An arginine stands out among the tyrosines and isoleucines lining the strands of our target, a YD repeat-containing protein from Entomospira. Facing it is a helical minibinder of 77 residues.

Target sequence: MRTYKILLLIIWLSFGLTSLTAEQPATQGYEERRNKQGVLQYSAIDSNDDGVLDTFYYYDNNGKLERQEIDSNHDGKIDIIIYYIDGVYISRIERDIDGDGSFREKKVF

Starting binder: DEELEIFKKWLEMLKELPKNDNELKKEGLIYLFWQLNIFVQKMFKFMQEHEDIEERLKFLKIFSKFQIKIIEMLFLI

Predicted starting complex, target first:
Amino acid sequence: MRTYKILLLIIWLSFGLTSLTAEQPATQGYEERRNKQGVLQYSAIDSNDDGVLDTFYYYDNNGKLERQEIDSNHDGKIDIIIYYIDGVYISRIERDIDGDGSFREKKVF
Amino acid sequence: DEELEIFKKWLEMLKELPKNDNELKKEGLIYLFWQLNIFVQKMFKFMQEHEDIEERLKFLKIFSKFQIKIIEMLFLI
């Protein structure tokens, strides 16, 4: 019961802040999109709480993870791309280690 | 949280990898990739079963940090 009171207080504070701003629903650094069948197609997070989404998950039509994009140094640019097979096997990882948009560092599995 | 404990165990295994044996280091990293793929499966199950935005965000934050660490290790080999 005390755990639920703490959780309710946190939720209440979050809703209070977002209600006052009115135009933006509280995503709280999380975003997702689903297709017409309700299957997840996209999710994204703000992993360091700086107000910018920095880690992105892309899913196929069956809801299996197919690609992930990460801004790991939080400079506003994607610097890691991960490719998946069957939603559970990493097939390739690419890095833009120079920050120039050329994902030259690659590992294939 | 069982998922968090799996992550902690995995990080400790990375610290124990032999630094002076590249073949054993590669075997350890292959094992950790296999464990990560199992964790990816748990991530999808968690995301399907939990609609609480805060729980999803918390889980994905841990997952993302864990993956970034693996990737850093892989590109050092």

Every structure and outcome here is computed, and none has been confirmed by experiment.

That arginine is the target's Arg95, and the binder meets the surrounding site with its second and third helices. Each design mutates the parent, meaning the best binder so far, and mutations always carry the binder's numbering.

## Design 1: position 40

Is Val40Phe an improvement over the parent?

Result: No, it is predicted to be on par. Valine rests against the target's Tyr84, whereas the larger ring only grazes Tyr59 and Leu65. The binder repositions, gaining some contacts but losing the hydrogen bond from its Asn37 to the target's Ile90 backbone. The parent stays.

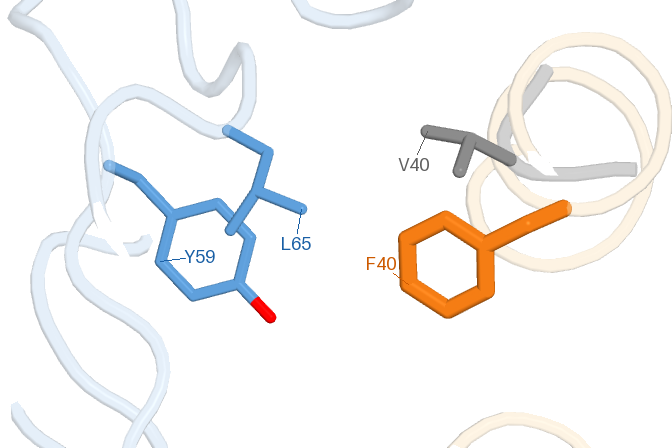
Val40Phe near the target's Tyr59 and Leu65, with the old binder overlaid on the new pose (old side chain gray, new orange, target residues blue). The close-ups each come from a single predicted structure, whose polar contacts are dashed; the description keeps to bonds found in a majority of the models.

## Design 2: positions 44 and 77

How does Phe44Leu/Ile77Gln look for binding?

Result: Unremarkable, with predicted binding about the same. Leucine keeps the phenylalanine's contact with the target's Tyr59, so an aliphatic group seems adequate in this arrangement. Glutamine gives up only a faint touch on the target's Lys107. Neither mutation is kept.

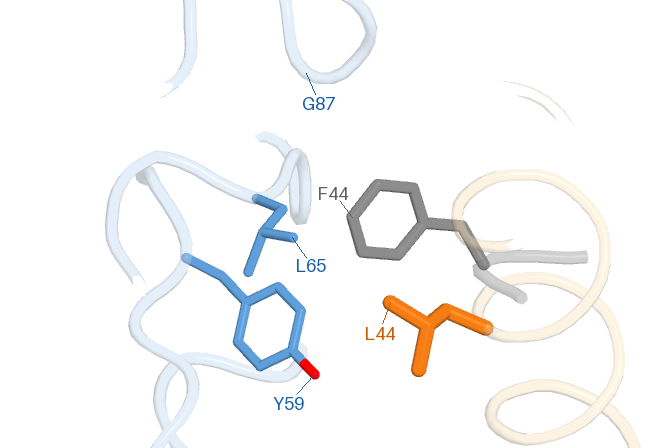
Phe44Leu with the target's Tyr59, Leu65 and Gly87.

## Design 3: positions 54 and 75

Does Glu54Tyr/Phe75Leu bind more tightly than the parent?

Result: No, predicted binding is weaker. The binder's Glu54 has no stable partner, but its Phe75 lies across the target's Ile93, Arg95, Glu105, Lys106 and Lys107. Losing that ring is the likelier cause, though the variant cannot be placed reliably and the mutations come together.

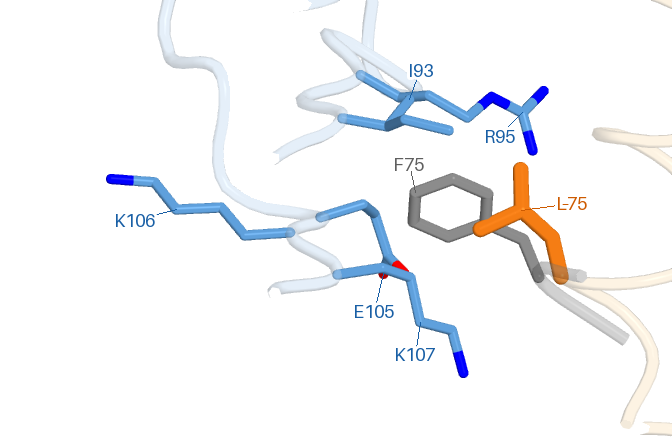
Phe75Leu overlaid on the parent's pose, with the target's Ile93, Arg95, Glu105, Lys106 and Lys107.

## Design 4: positions 41 and 64

Is Gln41Val/Ser64Leu a poorer binder than the parent?

Result: No, it is predicted to be a better one. Position 41 moves from the target's Val88 to Leu65, and position 64 trades a hydrogen bond with the target's Thr55 for nonpolar contact with it. The binder resettles, bringing its Trp34 onto the target's Val88. Burying more hydrophobic surface plausibly helps, although we cannot divide the credit. This becomes the parent.

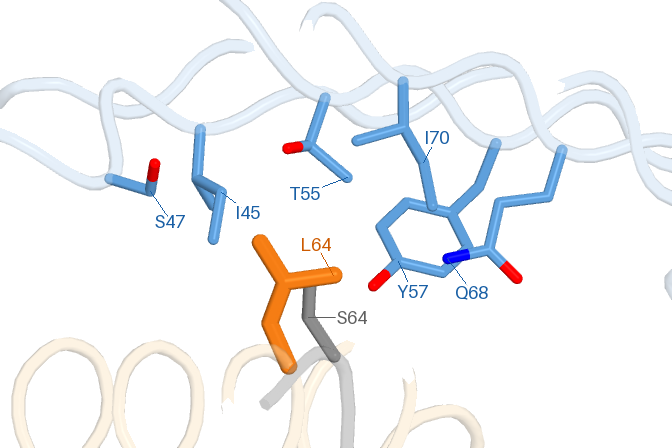
Ser64Leu with the target's Thr55, Tyr57, Gln68 and Ile70.

## Design 5: position 48

Does Gln48Leu improve on the new parent?

Result: No, it is a predicted step backward. Glutamine lies against the target's Glu32, while leucine finds no lasting partner, and the binder slips, parting its Trp34 from the target's Val88. A polar amide probably suits this charged spot better than a hydrocarbon.

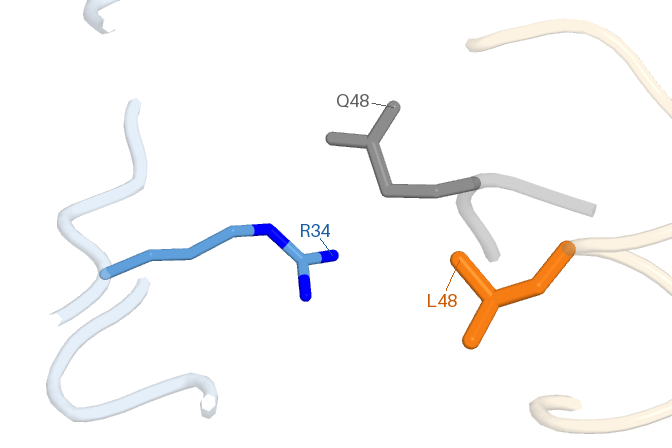
Gln48Leu near the target's Arg34, with the old binder overlaid on the new pose.

## Design 6: positions 61 and 71

What does Lys61Tyr/Ile71Arg do for binding?

Result: Predicted binding deteriorates sharply. In the parent, Lys61 forms a salt bridge with the target's Asp49, and Ile71 nestles against the target's Ile82 and Ile93. The variant removes a charge pair and sends a charge toward a hydrophobic patch. Either could be costly, and no trustworthy placement emerges to tell us which.

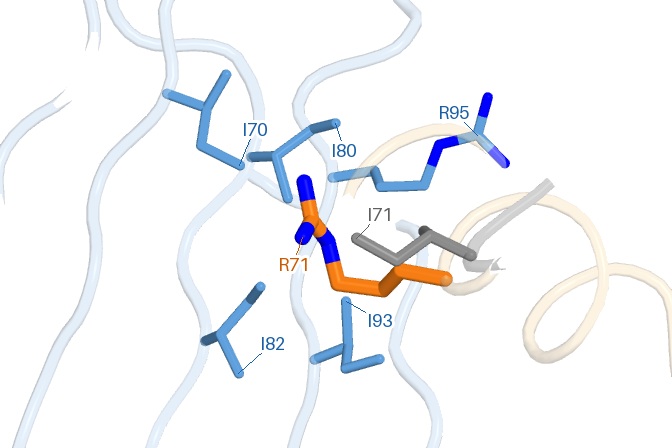
Ile71Arg overlaid on the parent's pose, with the target's Ile80, Ile82, Ile93 and Arg95.

## Design 7: positions 74 and 75

Does Leu74Phe/Phe75Leu hold the target more tightly?

Result: No, predicted binding is far weaker. Position 74 still touches the target's Lys107 and Phe109 but loses its backbone hydrogen bond to Lys107. Leucine at 75 reaches only the target's Arg95, and the binder shifts. A ring next door apparently cannot substitute for one at 75.

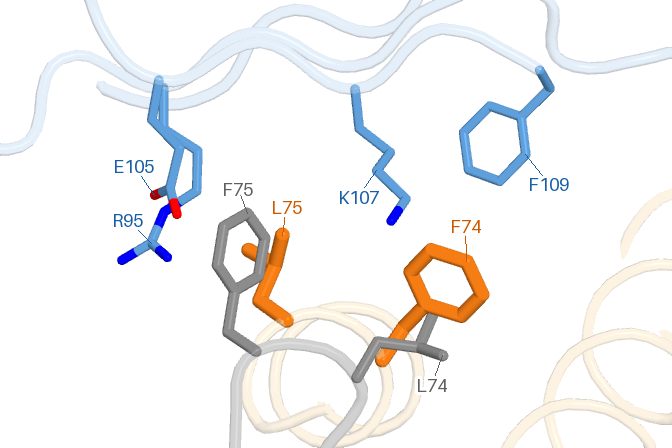
Leu74Phe/Phe75Leu with the target's Arg95, Glu105, Lys107 and Phe109, the old binder overlaid on the new pose.

## Design 8: positions 51 and 57

Is Glu51Arg/Leu57Ser a poorer binder?

Result: Yes, it is predicted to be poorer. Loop position 51 makes no consistent contact either way. Serine at 57 still meets the target's Tyr30 but offers the ring less nonpolar surface than leucine, which may explain why the binder moves and fares worse.

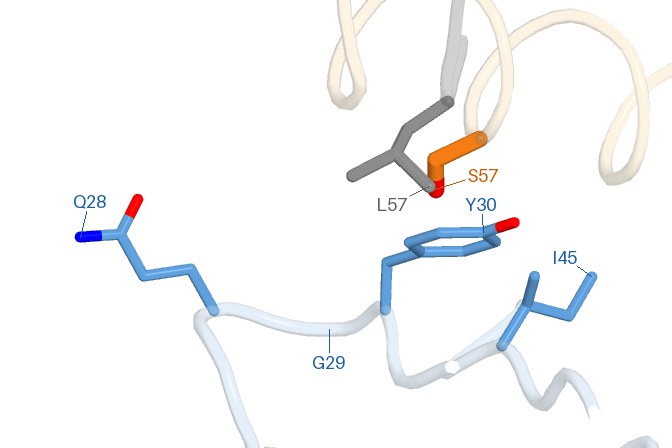
Leu57Ser with the target's Gly29, Tyr30 and Ile45.

## Design 9: position 75

Is Phe75Arg an improvement?

Result: No, the prediction is a step backward. Arginine touches the target's Glu105 and Arg95, but lets go of Ile93, Lys106 and Lys107 and puts its positive charge close to that of Arg95. This lone mutation suggests that the patch prefers an uncharged ring lying over the hydrocarbon stems of its charged side chains.

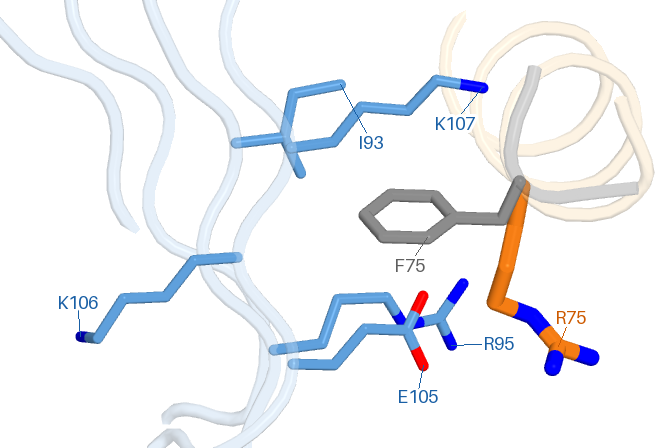
Phe75Arg with the target's Ile93, Arg95, Glu105, Lys106 and Lys107.

## Design 10: positions 44 and 74

How does Phe44Pro/Leu74Ile look?

Result: Poor; predicted binding deteriorates. Since Design 4, the binder's Phe44 sits among the target's Tyr30, Ser43, Ile45 and Tyr57. Proline keeps none of these contacts and may distort the helix. Isoleucine at 74 stays beside the target's Lys107 and Phe109 without the backbone hydrogen bond, so both mutations are suspects.

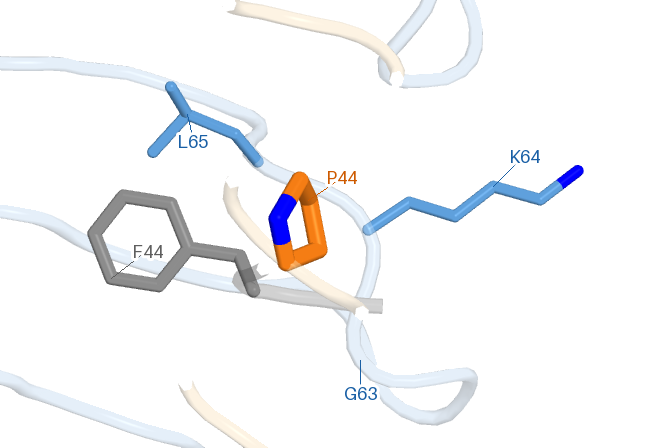
Phe44Pro near the target's Gly63, Lys64 and Leu65, with the old binder overlaid on the new pose.

## Design 11: position 44

Does Phe44Tyr bind more tightly?

Result: No, it is expected to bind more weakly. Tyrosine adds only a hydroxyl, yet it loses the phenylalanine's whole pocket. The binder moves, and its Val40 and Val41 leave the target's Tyr57 and Leu65. The pocket may have no room or partner for a polar tip.

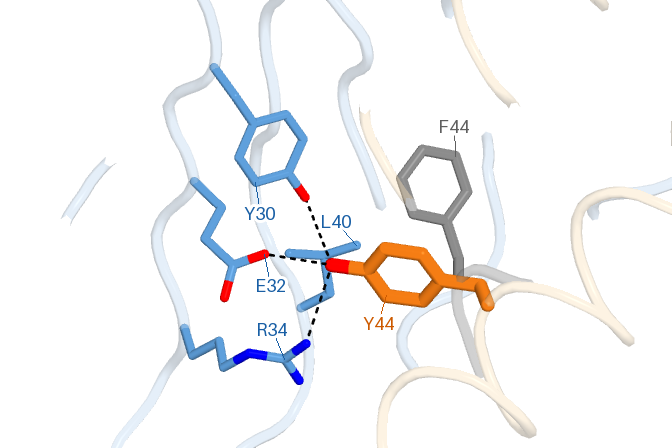
Phe44Tyr near the target's Tyr30, Glu32, Arg34 and Leu40, with the old binder overlaid on the new pose.

## Design 12: positions 33 and 68

Is Phe33Ala/Ile68Leu a poorer binder?

Result: No, it is predicted to be better. Alanine gives up the ring's contact with the target's Tyr84 and only brushes Ile90, while leucine at 68 keeps isoleucine's partner, the target's Ile70. The binder's Gln67 gains hydrogen bonds to the target's Gln68 and Tyr84, and its Asn37 reaches Val88. Less bulk may let the helices seat better, though neither mutation is tested alone. Both pass into the new parent.

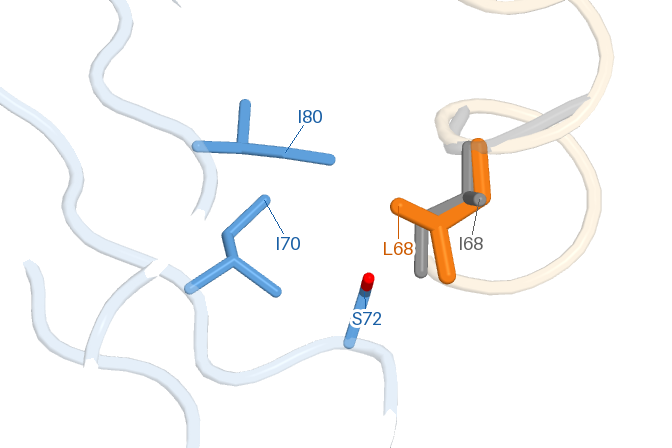
Ile68Leu with the target's Ile70, Ser72 and Ile80.

## Design 13: position 72

Is Glu72Asp an improvement over this parent?

Result: No, it is a predicted step backward. Glutamate has no steady partner, and aspartate gains a salt bridge with the target's Arg95. But the binder shifts, separating its Trp34 from the target's Val88 and breaking the backbone hydrogen bond between its Lys45 and the target's Arg34. The new charge pair seems not to repay those losses.

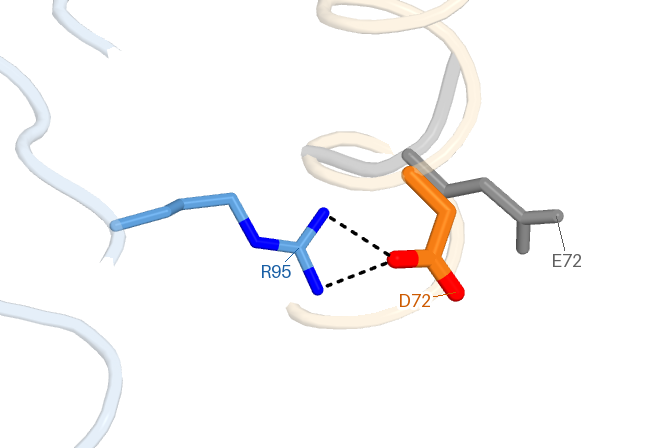
Glu72Asp with the target's Arg95.

## Design 14: positions 57 and 75

How does Leu57Glu/Phe75Trp look for binding?

Result: Very poor; predicted binding falls steeply. Glutamate puts a charge against the target's Tyr30, where leucine offers a nonpolar surface. Tryptophan keeps most of Phe75's partners but loses the target's Lys106. The binder moves and its Trp34, Val40 and Val41 lose their former contacts. The charge, the extra bulk or both could be responsible.

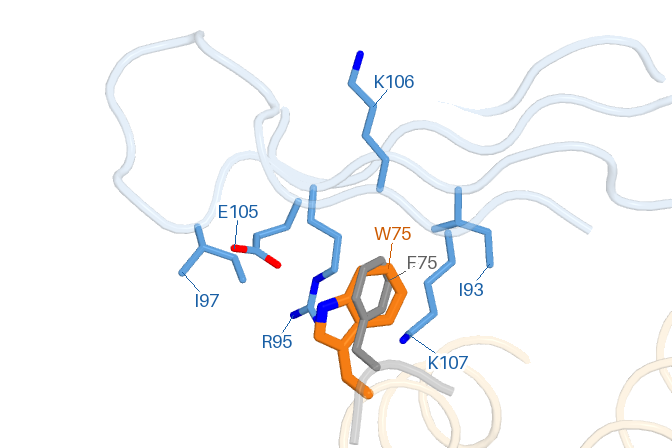
Phe75Trp with the target's Ile93, Arg95, Glu105, Lys106 and Lys107.

## Design 15: positions 33 and 48

Does Ala33Val/Gln48Arg bind more tightly?

Result: No, predicted binding is weaker. Valine meets the target's Ile90 more fully than alanine, and arginine replaces glutamine's hydrogen bond to the target's Glu32 with a salt bridge. However, position 48 loses the target's Arg34, as does the backbone of the binder's Phe44. A neutral amide may fit better between opposite charges, though added bulk at 33 could also matter.

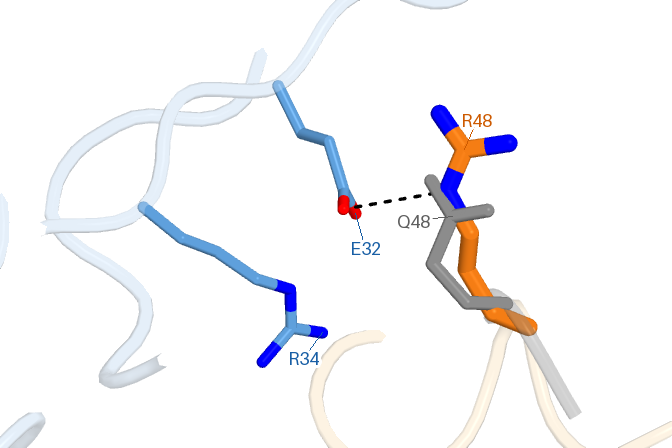
Gln48Arg with the target's Glu32 and Arg34.

## Design 16: position 34

Is Trp34Tyr a poorer binder?

Result: No, it is predicted to be a better one, and it becomes the parent. Both rings lie against the target's Val88 and Tyr89, so the contacts do not explain the gain. The smaller ring may simply fit more comfortably.

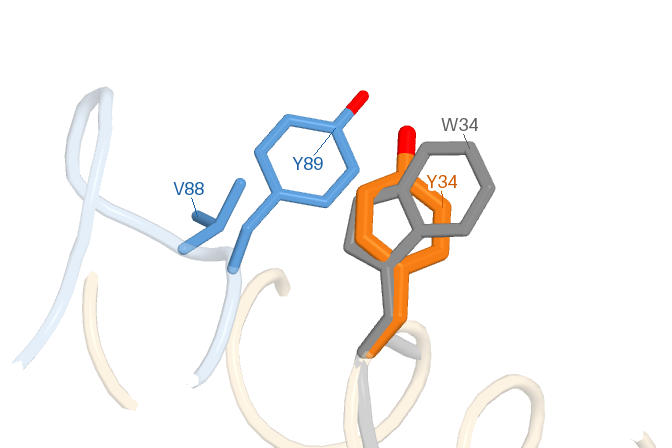
Trp34Tyr with the target's Val88 and Tyr89.

## Design 17: position 40

Is Val40Phe an improvement on the current parent?

Result: No, it is predicted to be a large step backward. Valine now rests on the target's Tyr57, and phenylalanine finds no stable contact. The binder is displaced, taking its Asn37 off the target's Tyr84 and its Val41 off Leu65. The same mutation is neutral in Design 1, so the rearranged interface seems to have less room for it.

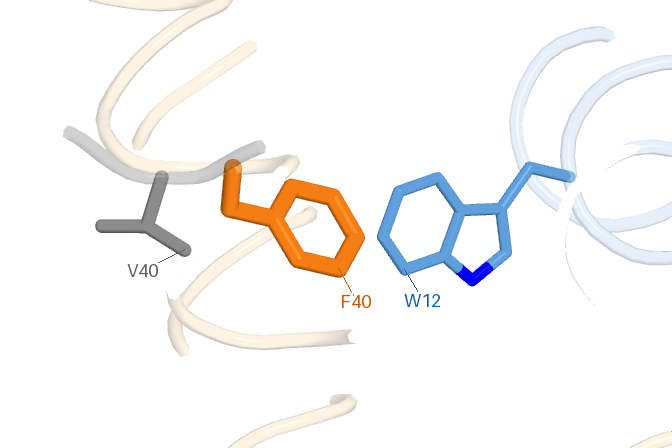
Val40Phe near the target's Trp12, with the old binder overlaid on the new pose.

## What the target wants

The best binder is Design 16, which carries Phe33Ala/Trp34Tyr/Gln41Val/Ser64Leu/Ile68Leu. It has a confidently modelled interface and is predicted to bind far better than the starting binder.

Final binder: DEELEIFKKWLEMLKELPKNDNELKKEGLIYLAYQLNIFVVKMFKFMQEHEDIEERLKFLKIFLKFQLKIIEMLFLI

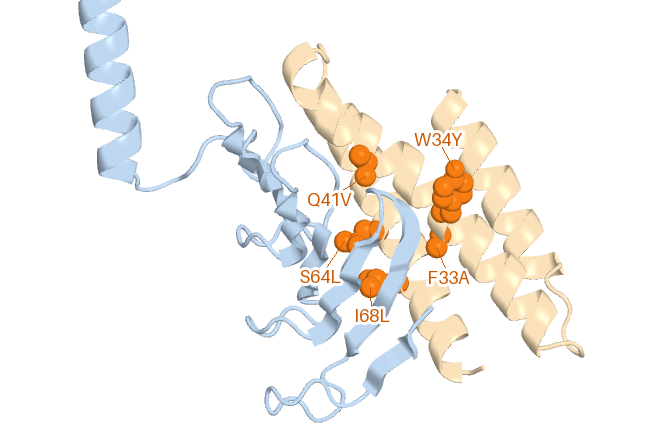
The final complex, with the target pale blue, the binder pale orange and the side chains that differ from the start as orange spheres.

The predictions favor two phenylalanine anchors on the binder: Phe44 among the target's Tyr30, Ile45 and Tyr57, and Phe75 across Ile93, Arg95 and Lys107. Tyrosine at 34 suits the target's Val88 and Tyr89. Around these rings they favor compact nonpolar side chains, with valine at 40 and 41, leucine at 57, 64, 68 and 74, isoleucine at 71 and alanine at 33, although most are tested only in pairs.

The favored design keeps its polar groups where they have partners: Asn37 with the target's Val88 backbone, Gln48 with Glu32, Lys61 with Asp49, and Gln67 with Gln68 and Tyr84.

In this arrangement, the predictions argue against bulk at 40, tyrosine or proline at 44, replacing Gln48 or Phe75, and polar or charged groups at 57 and 71. They also warn against a new salt bridge that comes at the expense of established contacts.